The target is a haemin-degrading HemS/ChuX domain-containing protein from Enterobacteriaceae.

Target sequence: MTDVHQFFGLLRKYQLSRQQAFRLVSDDLACRVDRHALPSLLETVRGEGNEIMIFVGNRGCVQIFTGALEKLAPMRGWLNIFNTTFTLHLREESVDEVWVTRKPTSDGHVTSVELFAKDGTQIAQLYGQRSGAPSRRNGASSRPPDP

Starting antibody Fv, with heavy (H:) and light (L:) chains each numbered sequentially: VH: EVQLVESGGGLIQPGGSLRLSCAASGLIHPFAGMSWVRQAPGKGLEWVSVIYGTTYIYYADSVKGRFTISRDNSKNTLYLQMNSLRAEDTAVYYCARSRNGIMSWGQGTLVTVSS VL: DIQMTQSPSSLSASVGDRVTITCQASQDISNRLNWYQQKPGKAPKLLIYDASTLHTGVPSRFSGSGSGTDFTFTISSLQPEDIATYYCQQHYSTPFTFGQGTRLEIK

Backbone model:
Amino acid sequence: MTDVHQFFGLLRKYQLSRQQAFRLVSDDLACRVDRHALPSLLETVRGEGNEIMIFVGNRGCVQIFTGALEKLAPMRGWLNIFNTTFTLHLREESVDEVWVTRKPTSDGHVTSVELFAKDGTQIAQLYGQRSGAPSRRNGASSRPPDP
Amino acid sequence: EVQLVESGGGLIQPGGSLRLSCAASGLIHPFAGMSWVRQAPGKGLEWVSVIYGTTYIYYADSVKGRFTISRDNSKNTLYLQMNSLRAEDTAVYYCARSRNGIMSWGQGTLVTVSS
Amino acid sequence: DIQMTQSPSSLSASVGDRVTITCQASQDISNRLNWYQQKPGKAPKLLIYDASTLHTGVPSRFSGSGSGTDFTFTISSLQPEDIATYYCQQHYSTPFTFGQGTRLEIK
């Protein structure tokens, strides 16, 4: 059985980073994509109007955005999200790895995009909304992952 | 394994136009880029272009303004429109699937630009 | 643009020899370097990606190392079927440039 509980169990059992674990699971559960594909991935999410959650944080806090992306503006090495009540400035050079994951749930699947810096620091997580549709597309997650 | 088959190569005069096609079969990862790479006879590999989705496109300086990459996801096909062709464009053109570099290559199609 | 300089441009070696090819980037490209093998009349094929990761199905005599600007590709014991031209390519930033190639021959 390959599911989210098995994934977190693997991390604890072998003391693995998230990226190390992503490399061990099957490609349909976690797949590394070209970081240069990230603008195209986000533009697809914006164009389709999908509601997503974006998690940005550190050991001390997490800021969470929920909504559809309004304006996506690449600007000289920065990929910017400009919403009415939310602004995110992502320095493209800082993104080392982009992982697309599909996490089975009782209701179907949660798709996430996870961004990592070169040192393994997680820069951000994007989740699609979880709603009655087992075949969610990239960036579309209905709820955050279990901690 | 993805199979990539190029077509549309041939002989053309300088200043002419040609469109290359690349049909993909098998599994294509939805976030993979698609690329063109060329090789002049007896020479090394030269990266030409990559497309992510349908709108995020990058070109080598040597072809900017003359070549246009595009893809039709419904036909699983990649295109390269080559205009204002020059003798220096003579090469075998490879279609490639890109995910963190080139993961797989087609067999190539020869374009010869000669008067 | 990031320039990729391969050395040597050609190389002759005997079956069983250890073969080393280097690739130098004009700026830091992290580990975003791939190695390709191209046999005469054939399309290139991927051997090693991200400097040191062996692609599926590639024999273990092939290896790569390096990070930043200096990269090394090694064949631990040359086999007759390894006659080819070898290319490095950076995939750190567009244009995704190739080295000029190293032609490997048997003595």
């Amino acid at each position: 059985m390959t599911d989210v509980h098995q994934f977190f169990g693997l991390l604890r059992k072998y003391q693995l980073s998230r990226q190390q674990a992503f490399r061990l699971v099957s490609d349909d559960l976690a797949c590394r994509v070209d970081r240069h594909a990230l603008p195209s991935l986000l533009e697809t999410v914006r164009g389709e109007g999908n509601e997503i959650m974006i998690f940005v944080g550190n050991r001390g806090c997490v800021q969470i955005f929920t909504g559809a992306l309004e304006k996506l503006a690449p600007m000289r090495g920065w990929l910017n999200i400009f919403n009415t009540t939310f602004t995110l400035h992502l320095r493209e050079e800082s993104v080392d790895e982009v992982w697309v994951t599909r996490k089975p749930t009782s209701d179907g699947h949660v798709t996430s995009v996870e961004l990592f810096a070169k040192d393994g620091t997680q820069i951000a997580q994007l989740y699609g909304q979880r709603s009655g549709a087992p075949s969610r597309r990239n960036g579309a997650s209905s709820r955050p992952p279990d901690p | 394994e993805v199979q990539l088959v190029e077509s549309g190569g041939g002989l053309i005069q300088p200043g002419g136009s040609l469109r290359l096609s690349c049909a993909a079969s098998g599994l294509i990862h939805p976030f993979a880029g698609m690329s063109w790479v060329r090789q002049a006879p007896g020479k090394g590999l030269e990266w030409v272009s990559v497309i992510y989705g349908t709108t995020y496109i990058y070109y080598a300086d040597s072809v900017k303004g003359r070549f246009t990459i595009s893809r039709d996801n419904s036909k699983n096909t990649l295109y390269l429109q080559m205009n204002s062709l020059r003798a220096e464009d003579t090469a075998v053109y490879y279609c490639a699937r890109s995910r963190n570099g080139i993961m797989s290559w087609g067999q190539g199609t020869l374009v010869t630009v000669s008067s | 643009d990031i320039q990729m300089t391969q050395s040597p441009s050609s190389l002759s070696a005997s079956v069983g020899d250890r073969v080393t090819i280097t690739c130098q980037a004009s700026q830091d490209i992290s580990n975003r370097l791939n190695w390709y093998q191209q046999k005469p009349g054939k399309a290139p094929k991927l051997l090693i990606y991200d400097a040191s990761t062996l692609h599926t199905g590639v024999p273990s005599r092939f290896s790569g190392s390096g990070s930043g600007t200096d990269f090394t590709f090694t064949i631990s014991s040359l086999q007759p079927e390894d006659i080819a031209t070898y290319y490095c390519q950076q995939h750190y930033s567009t244009p995704f440039t190739f080295g000029q190639g190293t032609r490997l021959e048997i003595k």

All structures and binding effects here are computed predictions, not experimental measurements.

Trial 1 makes H:N100→L in CDR-H3 and L:S93→D in CDR-L3, and is predicted to strengthen binding. Leucine lies against target R32 and V33, which asparagine only grazed, and aspartate forms a salt bridge with target R35, although L:Y92 stops packing there. Either the nonpolar contact or the charge pair could explain the gain. This becomes the current lead.

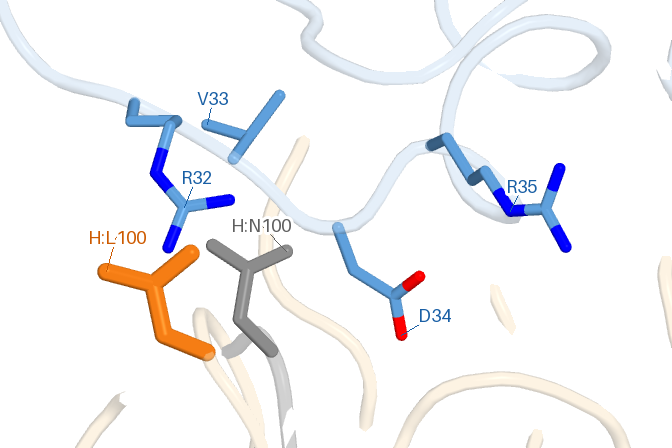
H:N100→L beside target R32, V33, D34 and R35, with the old side chain gray, the new one orange and target residues blue. These views use one predicted model apiece and draw its polar contacts as dashes; only those that persist from model to model count as bonds in the text.

Trial 2 combines L:R32→Y in CDR-L1 with L:Y92→Q and L:T94→R in CDR-L3, and ranks lower. Tyrosine removes a like-charge approach to target R32 but gives up the salt bridge to target D96, hydrogen-bonding there instead. Glutamine bonds to target R35 and the new arginine to H36. These added bonds may not repay the lost charge pair and H:R99's lost contact with target V33.

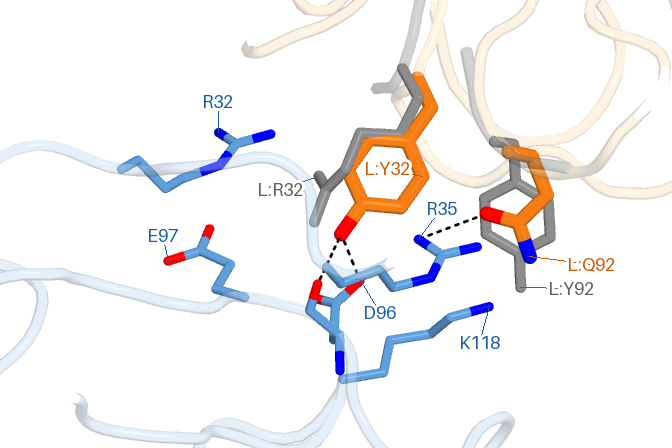
L:R32→Y and L:Y92→Q near target R32, R35 and D96.

Trial 3, with H:Y56→F in CDR-H2, L:R32→Y and L:Y92→Q, is predicted to bind more weakly. Phenylalanine still covers target P39, S40 and E43 but no longer reaches P74. The D96 salt bridge again disappears, while glutamine preserves the backbone bond to target R35. No single loss can be blamed.

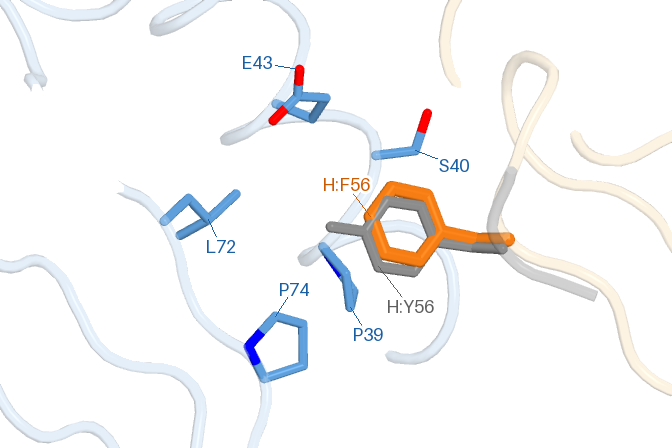
H:Y56→F near target P39, S40, E43 and P74.

Trial 4 reverts H:L100→N and L:D93→S and adds L:F96→W in CDR-L3. Binding is predicted to weaken. The leucine packing and R35 salt bridge vanish, tryptophan merely brushes target H36 where phenylalanine sat against it, and H:R99 leaves target C31 and V33. A looser fit on both chains is the likely cause.

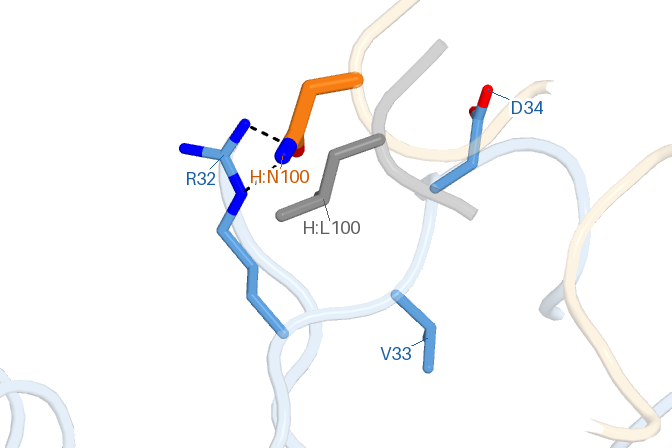
H:L100→N beside target R32, V33 and D34.

Trial 5 tries H:F31→H in CDR-H1, H:Y56→E and H:L100→F, and ranks about level with the current lead. Histidine trades contact with target V33 for hydrogen bonds to S40 and T44. Glutamate retains only target P39, and phenylalanine only R32. H:R99 loses contacts along target C31 to D34 but pairs with D27. Polar gains may offset lost packing, and the edits are not kept.

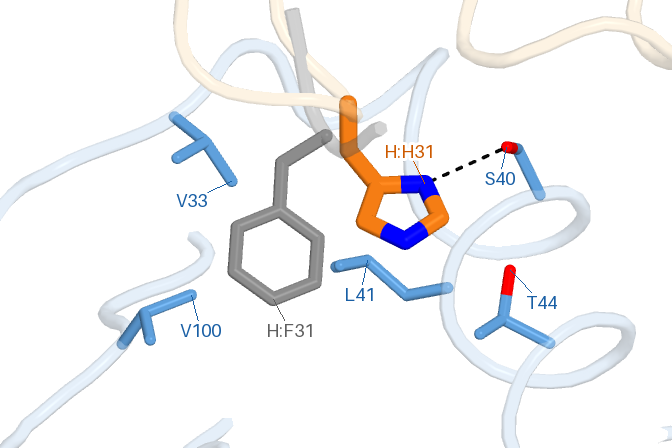
H:F31→H among target V33, S40, L41 and T44.

In trial 6, L:D28→S in CDR-L1, L:R32→N and L:Y92→D are predicted to weaken binding sharply. Salt bridges to target K118 and D96 both go, and the new aspartate sits near D96, where like charges repel. Hydrogen bonds from the asparagine to target R32 and from L:S30 to D96 apparently cannot compensate.

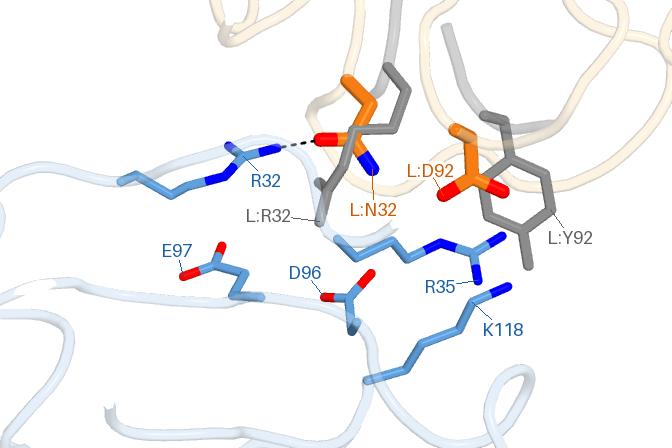
L:Y92→D and L:R32→N near target R32, R35, D96 and K118.

Trial 7 brings together H:Y52→T in CDR-H2, L:R32→Y and L:Y92→W, and ranks far lower. The new light-chain rings both rest on target R35, but the D96 salt bridge is gone. Threonine keeps target A37 and bonds to S40 through its backbone, yet loses tyrosine's hydrogen bond to D34 and packing on D34 and H36. Shortening this side chain plausibly contributes.

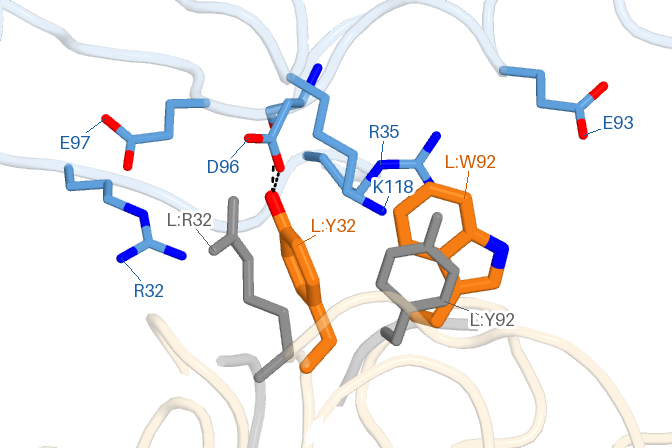
L:R32→Y and L:Y92→W near target R35, E93 and D96.

Trial 8 changes CDR-H2 with H:G53→R, H:Y56→S and H:Y58→R, leaving predicted binding essentially unchanged. H:R53 reaches target T44 and forms a salt bridge with E48. Serine exchanges tyrosine's broad packing for a bond to the target S40 backbone, while H:58 makes no lasting contact as either residue. Gains and losses seem to cancel, so the current lead stays.

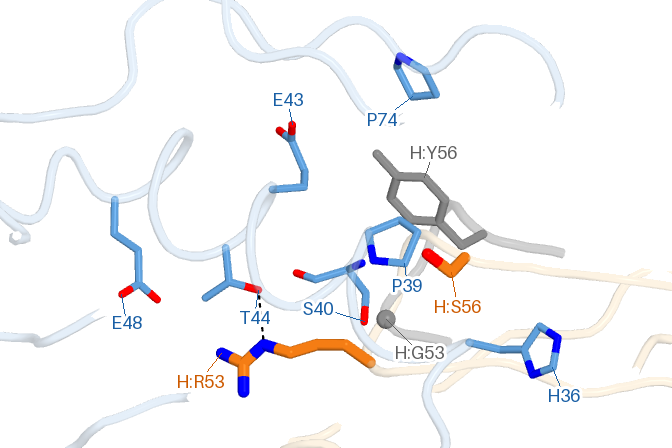
H:Y56→S and H:G53→R near target P39, S40, T44 and E48.

With H:S98→V in CDR-H3, L:R32→Y and L:T94→R, trial 9 is predicted to bind more tightly. The pose shifts. L:R94 forms a salt bridge with target E92, and L:Y32 lies against R35 while bonding to D96. Valine only skims target D34, but H:L100 now packs and bonds there, as H:Y52 loses its bond to it. Both light-chain edits appeared in the lower-ranked trial 2, so their value seems to depend on H:V98, the retained L:Y92 or the new pose. This design becomes the current lead.

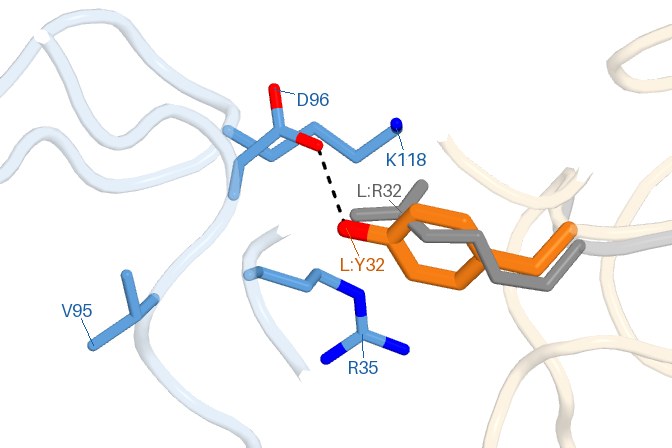
L:R32→Y near target R35, D96 and K118, with the previous binder overlaid on the new pose.

Trial 10 introduces H:R99→Y, H:L100→K and L:Y32→L, and ranks much lower. No reliable pose emerges, so new contacts cannot explain the drop. The replaced residues had held target R32 to R35 and D96, and lysine in place of leucine might be unwelcome beside the positive target R32.

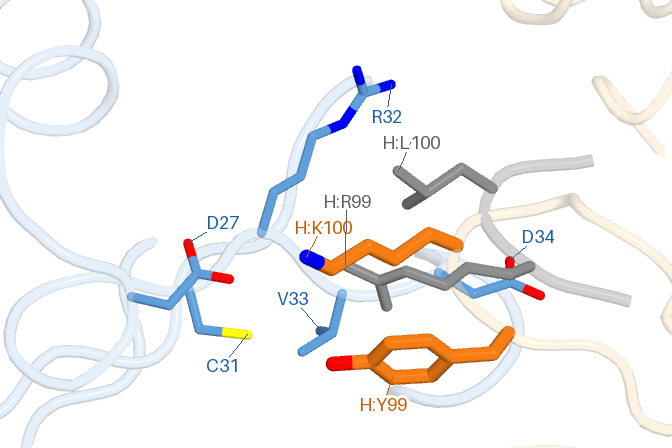
H:L100→K and H:R99→Y with target C31, R32, V33 and D34.

For trial 11, L:Y32→Q and L:Y92→G, much weaker binding is predicted. Glutamine bonds to target R35 but loses the ring's packing and the D96 bond. Glycine keeps the backbone bond to R35, dropping those to target H36 and E93, and L:N31 releases target K118. Removing both rings probably leaves this patch poorly supported.

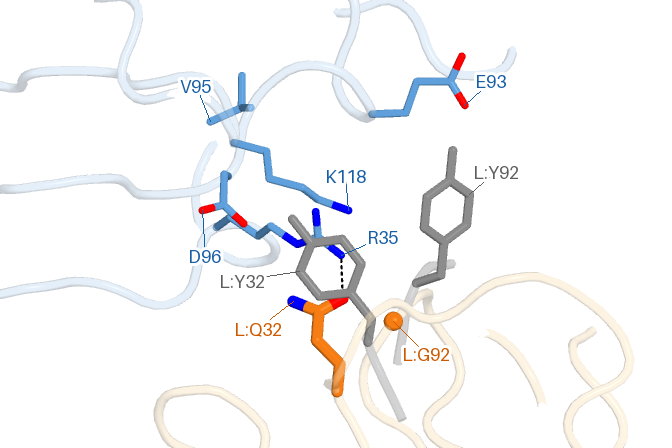
L:Y32→Q and L:Y92→G near target R35, E93, D96 and K118.

Trial 12 makes H:V98→D, L:Y32→P and L:Y92→H, and falls far lower in the ranking. The binder adopts a different pose, in which neither aspartate nor proline holds the target and histidine keeps only the backbone bond to target R35. Proline may distort CDR-L1, and aspartate may be a poor neighbor for target D34.

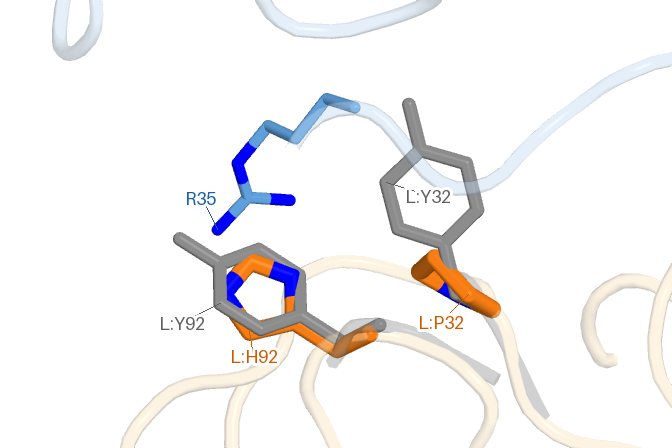
L:Y92→H and L:Y32→P near target R35, with the previous binder overlaid on the new pose.

Trial 13, carrying H:L100→I, L:Y32→N and L:Y92→F, is predicted to weaken binding. Isoleucine retains only target R32, asparagine loses the D96 bond, and phenylalanine lacks the hydroxyl to bond with target E93. H:Y52 and H:R99 take over bonding to target D34, but the links to K118 and E92 break, suggesting a weaker light-chain hold.

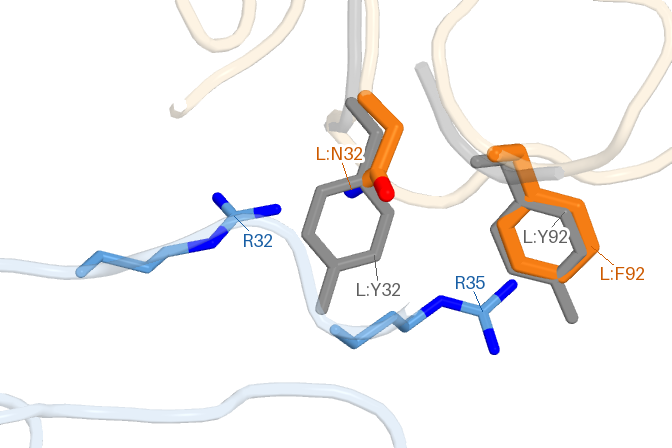
L:Y92→F and L:Y32→N near target R32 and R35, with the previous binder overlaid on the new pose.

Trial 14 applies H:Y56→F, L:Y92→Q and L:P95→R in CDR-L3, and ranks higher. Phenylalanine loses target P74, glutamine loses the bonds to H36 and E93, and L:R95 has no stable contact, so the edited residues' contacts do not explain the gain. However, L:R94 now packs against target H36 and bonds to its backbone, perhaps because replacing proline frees the loop. The first two edits were part of the lower-ranked trial 3, again suggesting that context matters. All three enter the current lead.

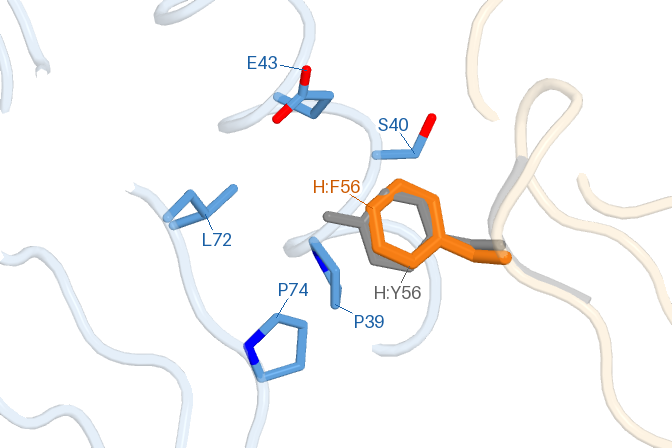
H:Y56→F beside target P39, S40, E43 and P74.

Trial 15 substitutes L:D93→P, L:R94→K and L:F96→Y, and is predicted to bind far more weakly. Its pose is too uncertain to give contacts. Previously, arginine engaged target H36, P39 and E92, and phenylalanine rested on H36. Lysine keeps the charge without arginine's flat bonding group, and proline could reshape the loop, but neither effect is isolated.

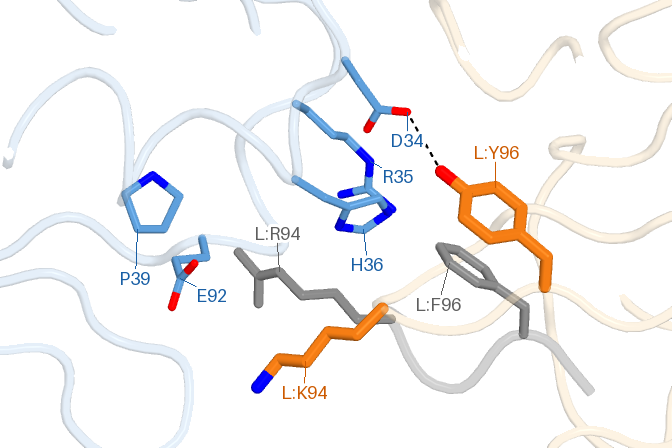
L:R94→K and L:F96→Y with target H36, P39 and E92.

The best design overall comes from trial 14 and ranks far higher than the start, with a confidently predicted interface. It carries H:Y56→F, H:S98→V, H:N100→L, L:R32→Y, L:Y92→Q, L:S93→D, L:T94→R and L:P95→R.

Final sequence: VH: EVQLVESGGGLIQPGGSLRLSCAASGLIHPFAGMSWVRQAPGKGLEWVSVIYGTTFIYYADSVKGRFTISRDNSKNTLYLQMNSLRAEDTAVYYCARVRLGIMSWGQGTLVTVSS VL: DIQMTQSPSSLSASVGDRVTITCQASQDISNYLNWYQQKPGKAPKLLIYDASTLHTGVPSRFSGSGSGTDFTFTISSLQPEDIATYYCQQHQDRRFTFGQGTRLEIK

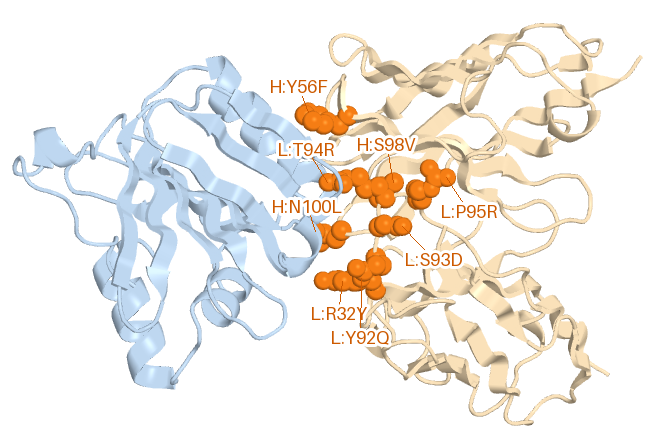
The final complex, with the target pale blue, the binder pale orange and side chains that differ from the start as orange spheres.

The predictions favor a binder that follows the target from C31 to E43, with the light chain also reaching E92, D96 and K118. Since every trial combines edits, individual preferences remain inferences. On the heavy chain, they point to leucine at H:100 against target R32 and D34, alongside H:V98 and H:R99, and an aromatic at H:52 over H36 and A37. H:31 and H:56 tolerate polar replacements in combination with other edits.

On the light chain, the favored set is tyrosine at L:32 between target R35 and D96, arginine at L:94 spanning H36 and E92, and phenylalanine at L:96 on H36. L:92 bonds to target R35 through its backbone and can be tyrosine or glutamine, depending on context. The predictions discourage combinations that shorten L:32 or H:52, place acid near target D96 or D34, or put proline at L:32 or L:93.